# A nanobody interface on a Rieske domain-containing protein

## The covered surface

The nanobody covered a strand-rich face of a Rieske domain-containing protein from Actinomycetota, together with an adjoining loop and a short helix. This surface presented exposed backbone, nonpolar side chains and several acidic residues. All structures were computed, and every change in binding reflected a prediction about the interface rather than a measurement.

Target sequence: MGGPGPGWIRLCDADILPGTTVEATLADEDLVVWRTAGGVPCVMDARCPHQWTHLAFEGVVDGEELLCLTHFWRFTTDGAGWKENADGRRDRKGDIGVRGCLEMDGTIWTRQPESQPDPSPDRSSDRSAGG

Starting nanobody: EVQLVESGGGLVQAGGSLRLFCAASGFTFSKYNMAWLRQAPGKRREWVAYINTRGYANYADSVRDRFTISRDNAKNTVSLQMNSLKPEDTAIYFCAAQRAYISAGSDSPEDRAHWGQGTQVTVSS

Predicted starting complex, target first:
């Protein structure tokens, strides 16, 4: 089984069930692995920033977003947090960390945590897993 | 060895109901998220419903309020109650299992998604 190269670690088969969430652990960090209804894979911190809800258990995929069932915050695949009000308007909320995520040859890969700080430039949420 | 065996499919008139069952063996059922997917002739396989290890369920919009997924950890079964059936529900329905927890770097067979062979549901006008 090949791989995308150094700095990537296997998480799971790309056959992650559409519309489901999977709990994952990487170097003692709790993560949630999920796939949008449109097929986009995502690896996020498992804990909702509002009430520390574990999104692998109390989150559901709703279209292209992960919905936290405790207070109905929504997270896009880049980690941006929103809440939809009764009239359909959205309020910006706290963000959730997102890890590097790559699908290759039937496998979902994520970035290994860096063991030493990289003195390189500032990183966006979609590159927060290092690289 | 892991097995998922679907049953309960058949021919039904529009507006009718069916209950599908999936019997699971060869793994610790309570540690797996369970799902139903379907594939209509000439179409890609699509998810229908899932239920996680804590009993939270989610549904595709096309079946929401008509289908109900449930699981029985004592009997190692998952079921799909399908009400108000429409001709567009005609498909082969597959049971699927995905381990709810994985450790990065693991590549054991238990971490792979598992699929049944499917059961045919045909809804006539």
């Amino acid at each position: 089984m090949g791989g995308p190269g150094p700095g990537w670690i296997r998480l799971c088969d790309a056959d992650i069930l559409p519309g489901t969430t999977v709990e994952a652990t990487l170097a003692d960090e709790d993560l949630v692995v999920w796939r949008t209804a449109g097929g986009v894979p995502c690896v996020m911190d498992a804990r909702c920033p509002h009430q520390w809800t574990h999104l692998a258990f109390e989150g559901v995929v709703d279209g292209e977003e992960l919905l936290c069932l405790t207070h109905f915050w929504r997270f896009t695949t880049d980690g941006a947090g929103w809440k939809e009000n009764a009239d359909g308007r959205r309020d910006r909320k706290g963000d959730i960390g997102v890890r590097g995520c790559l699908e290759m040859d039937g496998t979902i890969w994520t970035r290994q945590p860096e063991s030493q700080p990289d003195p390189s430039p500032d990183r966006s949420s979609d590159r927060s897993a290092g690289g | 060895e892991v097995q998922l065996v679907e049953s309960g499919g058949g021919l039904v008139q529009a507006g009718g109901s069916l209950r599908l069952f999936c019997a699971a063996s060869g793994f610790t059922f309570s540690k797996y998220n369970m799902a139903w997917l379907r594939q209509a002739p000439g179409k890609r396989r699509e998810w229908v419903a899932y239920i996680n290890t804590r009993g939270y369920a989610n549904y595709a919009d096309s079946v929401r309020d008509r289908f109900t997924i449930s699981r029985d950890n004592a009997k190692n079964t998952v079921s799909l109650q399908m009400n108000s059936l429409k001709p567009e529900d005609t498909a082969i329905y597959f049971c699927a299992a995905q381990r709810a927890y994985i450790s990065a770097g693991s590549d054991s067979p238990e971490d792979r998604a598992h699929w049944g062979q499917g059961t045919q549901v045909t809804v006539s006008s």

Residues were numbered sequentially along each chain, without an antibody numbering scheme. Initially, the binder's CDR3 made backbone hydrogen bonds with target R10, E23 and T25, while CDR2 lay against target T20, F57, E58 and V60. Each mutant was made from the parent, meaning the best nanobody up to that point.

## The target strands and their flanks

Given A104T in CDR3, binding was expected to diminish. A104 had paired with the backbone of target T25 and rested against target L26. Threonine still bonded to that backbone but leaned on target L11, and binder Y101 lost its hold on target T25. A β-branched side chain may have disturbed the fit along the strand.

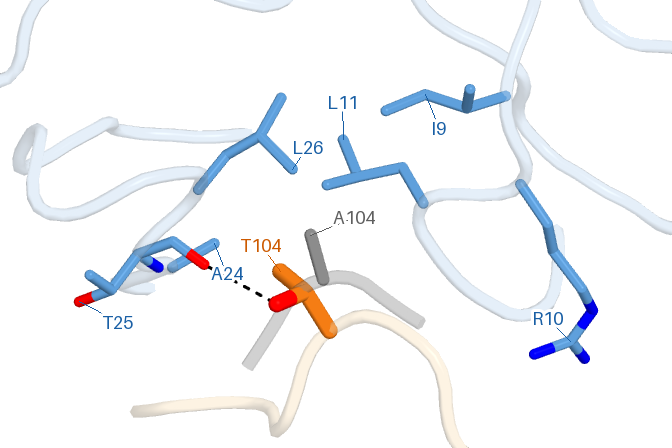
A104T is shown near target L11, T25 and L26, with the old side chain gray, the new one orange and target residues blue. These views use one predicted model apiece and draw its polar contacts as dashes; the text follows the consensus of the predictions, so the two can differ.

Upon N52S in CDR2, the complex was predicted to form less readily. N52 had hydrogen-bonded to the backbone of target F57. The mutant could not be placed reliably, but serine was plausibly too short to make that bond.

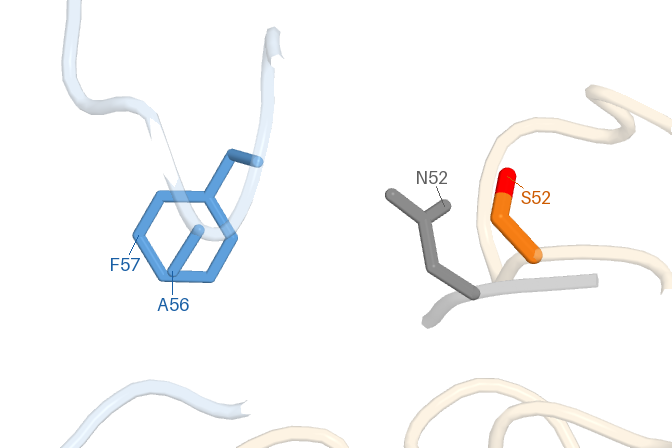
N52S is shown beside target A56 and F57.

After G105P in CDR3, the predicted affinity was about the same. Proline exchanged a backbone hydrogen bond with target R10 for packing against it, and binder D107 lost its salt bridge to the same arginine. New hydrogen bonds from binder Q98 to target L17 and T20 may have compensated. The parent was retained.

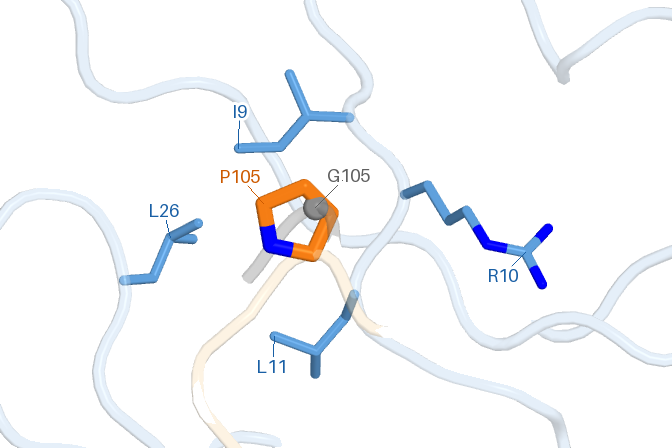
G105P is shown with target I9, R10, L11 and L26.

A113R, when placed in the parent's CDR3, left modelled binding roughly where it was. Alanine had only grazed target D13 and D15, whereas arginine lay against target D15 and L17, forming a salt bridge to the aspartate and a hydrogen bond to its backbone. The contacts did not explain why this complementary charge brought no benefit, and it was not carried forward.

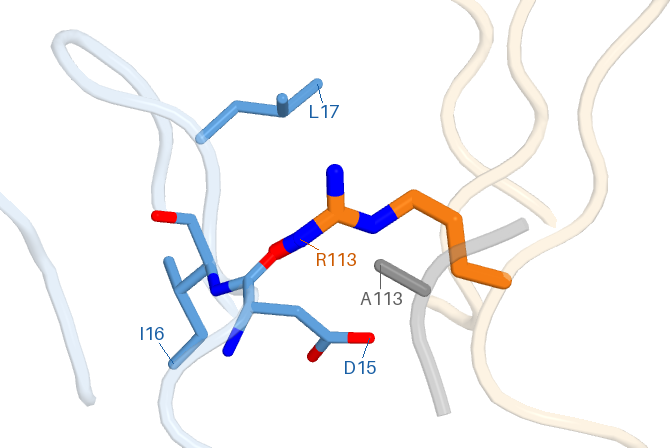
A113R is shown beside target D15, I16 and L17.

Given A97Y+A100V in CDR3, binding was expected to diminish greatly. A97 had made no stable target contact, while A100 had paired with the backbone of target E23. No reliable complex emerged. Added bulk might have distorted the loop, although neither mutation could be blamed individually.

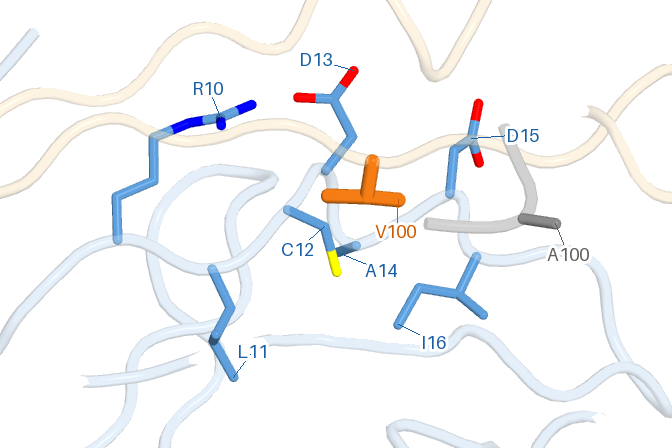
A100V is shown with the mutant overlaid on the parent's pose and target R10 through I16 drawn.

Upon R54F+I102L, the complex was predicted to form far less readily. In CDR2, R54 had rested on target F57 and formed a salt bridge with target E58. In CDR3, I102 had nestled among target L11, C12, V22 and A24 while pairing with the backbone of target E23 and T25. The mutant's placement was uncertain, and the lost charge, the altered branching or both could have been responsible.

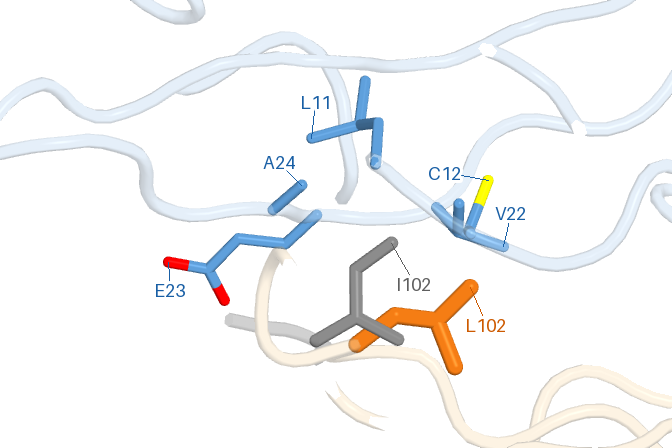
I102L is shown among target L11, C12, V22, E23 and A24.

After R99M+D107Y in CDR3, the computed affinity was essentially unchanged, and the parent was kept. Binder position 99 only brushed target V22 with either side chain. Y107 gave up the aspartate's salt bridge to target R10 and found no lasting replacement, again suggesting that this charge pair was dispensable.

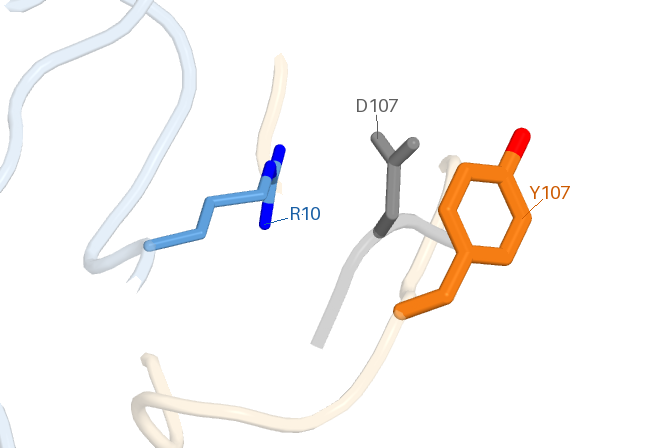
D107Y is shown with target R10.

Y50L+I102H, when placed in the parent, shifted predicted binding very unfavorably. Y50 in CDR2 had covered target G19 and T20, and I102 had occupied the nonpolar patch around target V22. The mutant gave no dependable pose. Polar histidine probably suited that patch poorly, but this replacement of I102, like the earlier one, came with another mutation.

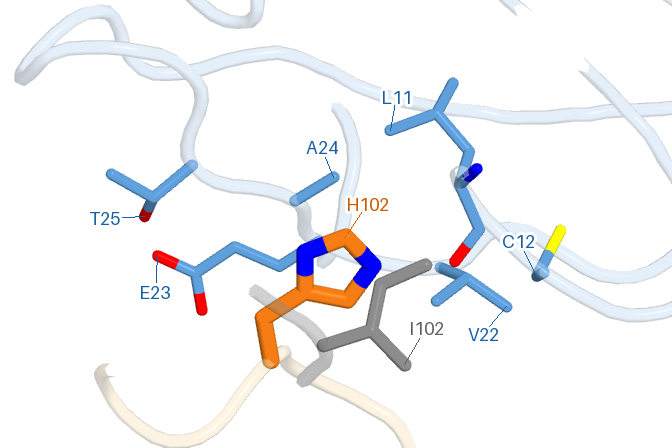
I102H is shown overlaid on the parent's pose, near target L11, C12 and V22 through T25.

Given Y101G in CDR3, weaker binding was expected. The tyrosine had lain across target E23 and T25 and hydrogen-bonded to the latter. Although the mutant's pose was unresolved, glycine presumably removed this packing and made the loop more flexible.

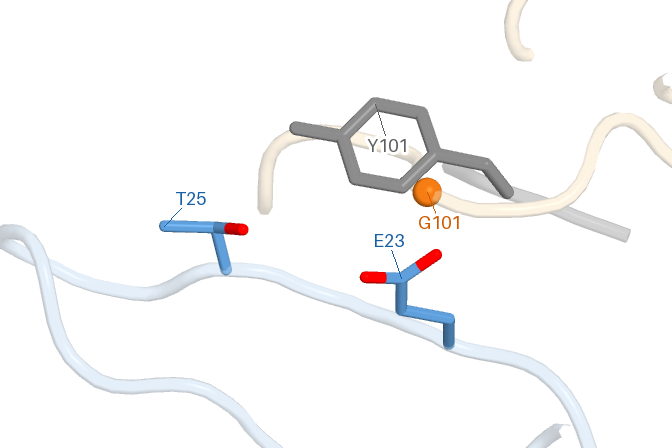
Y101G is shown beside target E23 and T25.

## The CDR2 face and the margins of CDR3

Upon R54S in CDR2, the modelled complex formed less readily. Serine scarcely reached target F57 and could not preserve the salt bridge to target E58, which also lost contact with binder Y56. This isolated mutation suggested that a long, positive side chain suited the helix and its exposed glutamate.

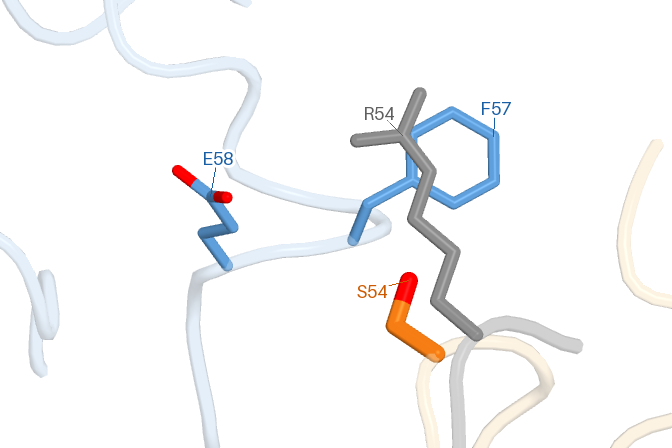
R54S is shown with target F57 and E58.

After Y56I in CDR2, the predicted affinity was higher, and this mutant became the parent. Tyrosine had spanned target F57, E58 and L69. Isoleucine kept only the leucine contact, while binder framework residue W115 gained packing against target I16. A compact aliphatic group may have matched the leucine well and let the nanobody settle more comfortably.

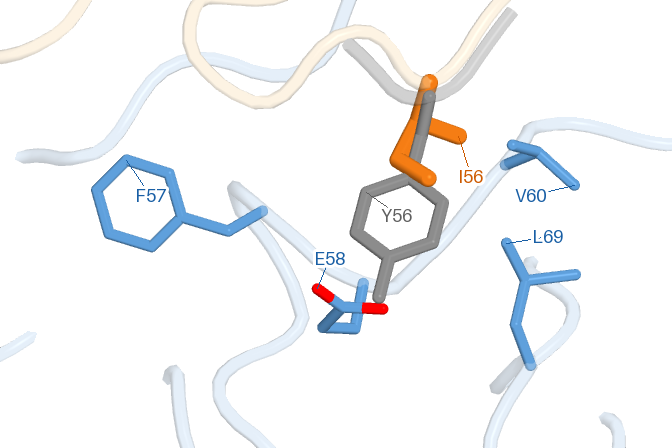
Y56I is shown among target F57, E58, V60 and L69.

Y50M+D107T, when placed in the new parent, shifted computed binding favorably, and both mutations were carried forward. Y50 had contacted target G19 and T20 and, in this parent, hydrogen-bonded to the backbone of target G59. Methionine retained only the packing on target T20. Binder position 107 remained marginal to target R10 before and after. Elsewhere, binder A96 met target L17 and binder Q98 bonded to the backbone of target D15 and L17, although binder A113 lost a bond to target D13. Flexible methionine or removal of an acidic charge might have improved seating on the target loop, but their effects could not be separated.

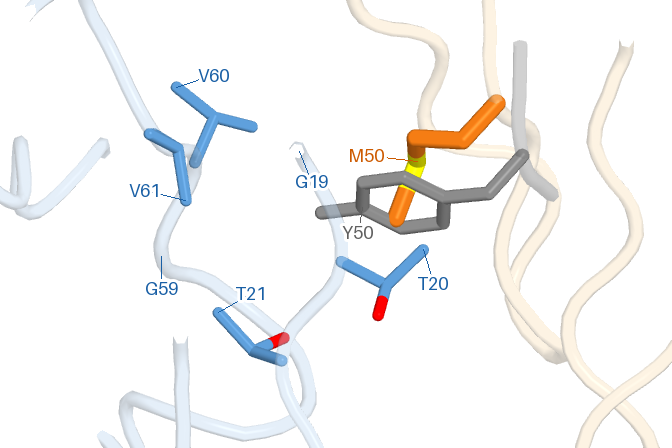
Y50M is shown near target G19, T20, G59 and V60.

Given R99Y in CDR3, binding was expected to fall sharply. Neither side chain did more than skim target V22, yet binder Y101 left target T25 for target F57, and a new salt bridge between binder D111 and target R10 did not offset the change. Because methionine had been tolerated in an earlier double mutant, the aromatic ring's effect on loop shape seemed a likelier cause than the lost charge.

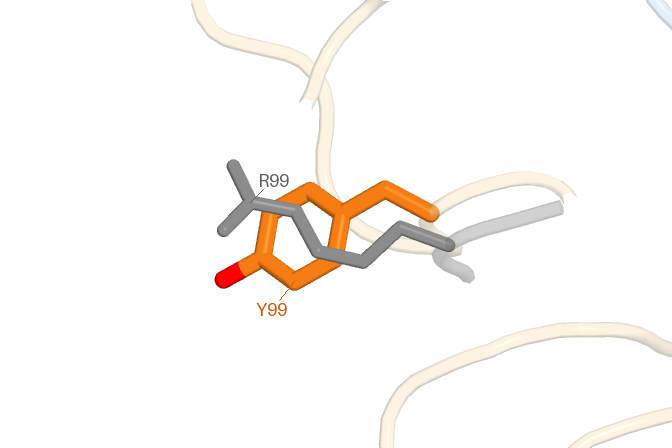
R99Y is shown with no target residue close enough to be drawn.

Upon N58G in CDR2, the complex was predicted to form more readily, and the mutant became the parent. Asparagine had touched target V60 and bonded to the backbone of target V61, whereas glycine made almost no contact. In the binder framework, however, W47 reached target A37 and R64 formed a salt bridge with target D62. Removing the side chain may have allowed the framework to approach more closely.

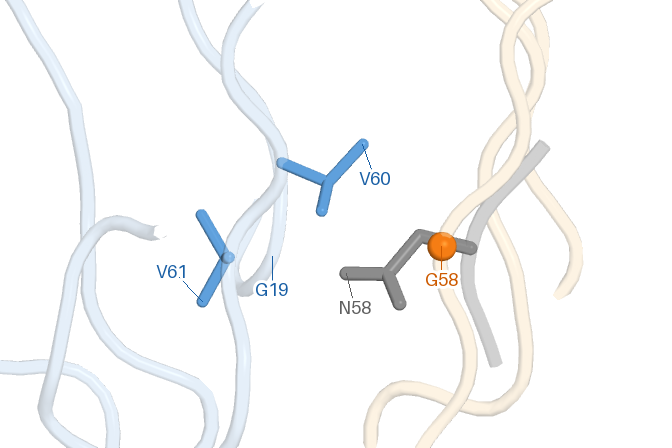
N58G is shown beside target G19, V60 and V61.

After N52E in CDR2, the modelled affinity was much lower. Glutamate lay against target F57 but lost the hydrogen bond to its backbone. Together with N52S, this suggested a need for asparagine's particular reach and hydrogen-bonding amide. A negative charge near target E58 may have added to the cost.

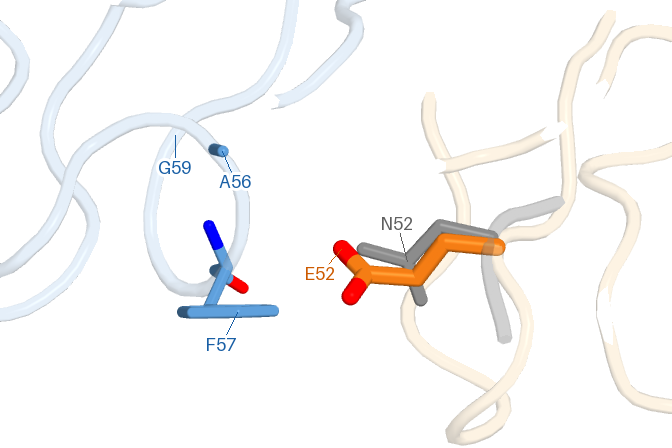
N52E is shown with target A56, F57 and G59.

A113H, when placed in the parent's CDR3, shifted predicted binding unfavorably. By this stage, alanine already rested on target D15 and L17, with its backbone bonded to the aspartate. Histidine kept these contacts and added a hydrogen bond to the backbone of target D15, so the contacts did not account for the decline.

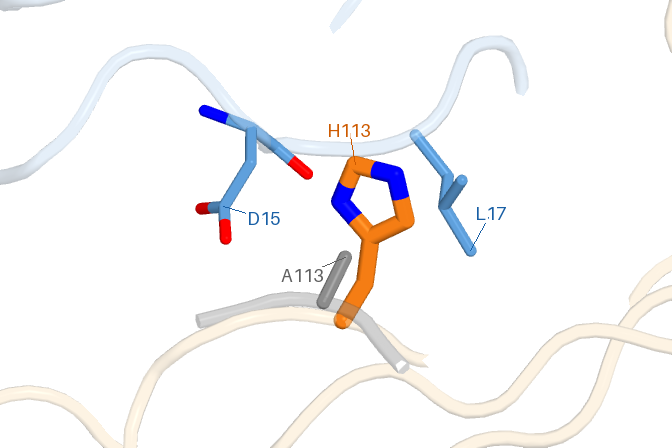
A113H is shown beside target D15 and L17.

## The whole interface

The best design carried Y50M+Y56I+N58G+D107T. Its predicted binding was far better than that of the starting nanobody, and its interface was modelled with confidence.

Final nanobody: EVQLVESGGGLVQAGGSLRLFCAASGFTFSKYNMAWLRQAPGKRREWVAMINTRGIAGYADSVRDRFTISRDNAKNTVSLQMNSLKPEDTAIYFCAAQRAYISAGSTSPEDRAHWGQGTQVTVSS

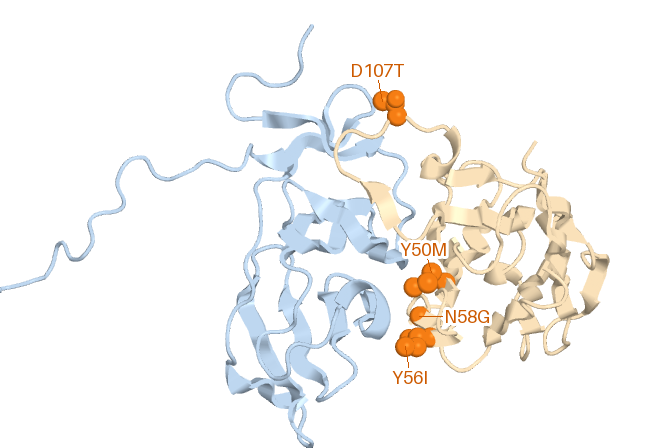
The final complex is shown with the target pale blue, the binder pale orange and the side chains that differed from the start as orange spheres.

The predictions favored a CDR3 whose backbone paired with the target strands, with tyrosine at binder position 101 and a small alanine at 104. They also supported keeping binder A100 and the nonpolar I102, although only through double mutants. Binder Q98 and A113 held the target loop at D15 and L17, and enlarging A113 brought no gain.

In CDR2, the predictions favored a hydrogen-bonding asparagine at 52, a positive arginine at 54, a compact aliphatic residue at 56 and glycine at 58. Methionine at 50 was favored in combination with threonine at 107 in CDR3. They argued against serine or glutamate at 52, tyrosine at 99, and trimming the side chains at 54 or 101. Overall, they favored preserving the strand pairing and helix contacts while reducing bulk at selected CDR2 positions, even where this cost the mutated residue some of its own contacts.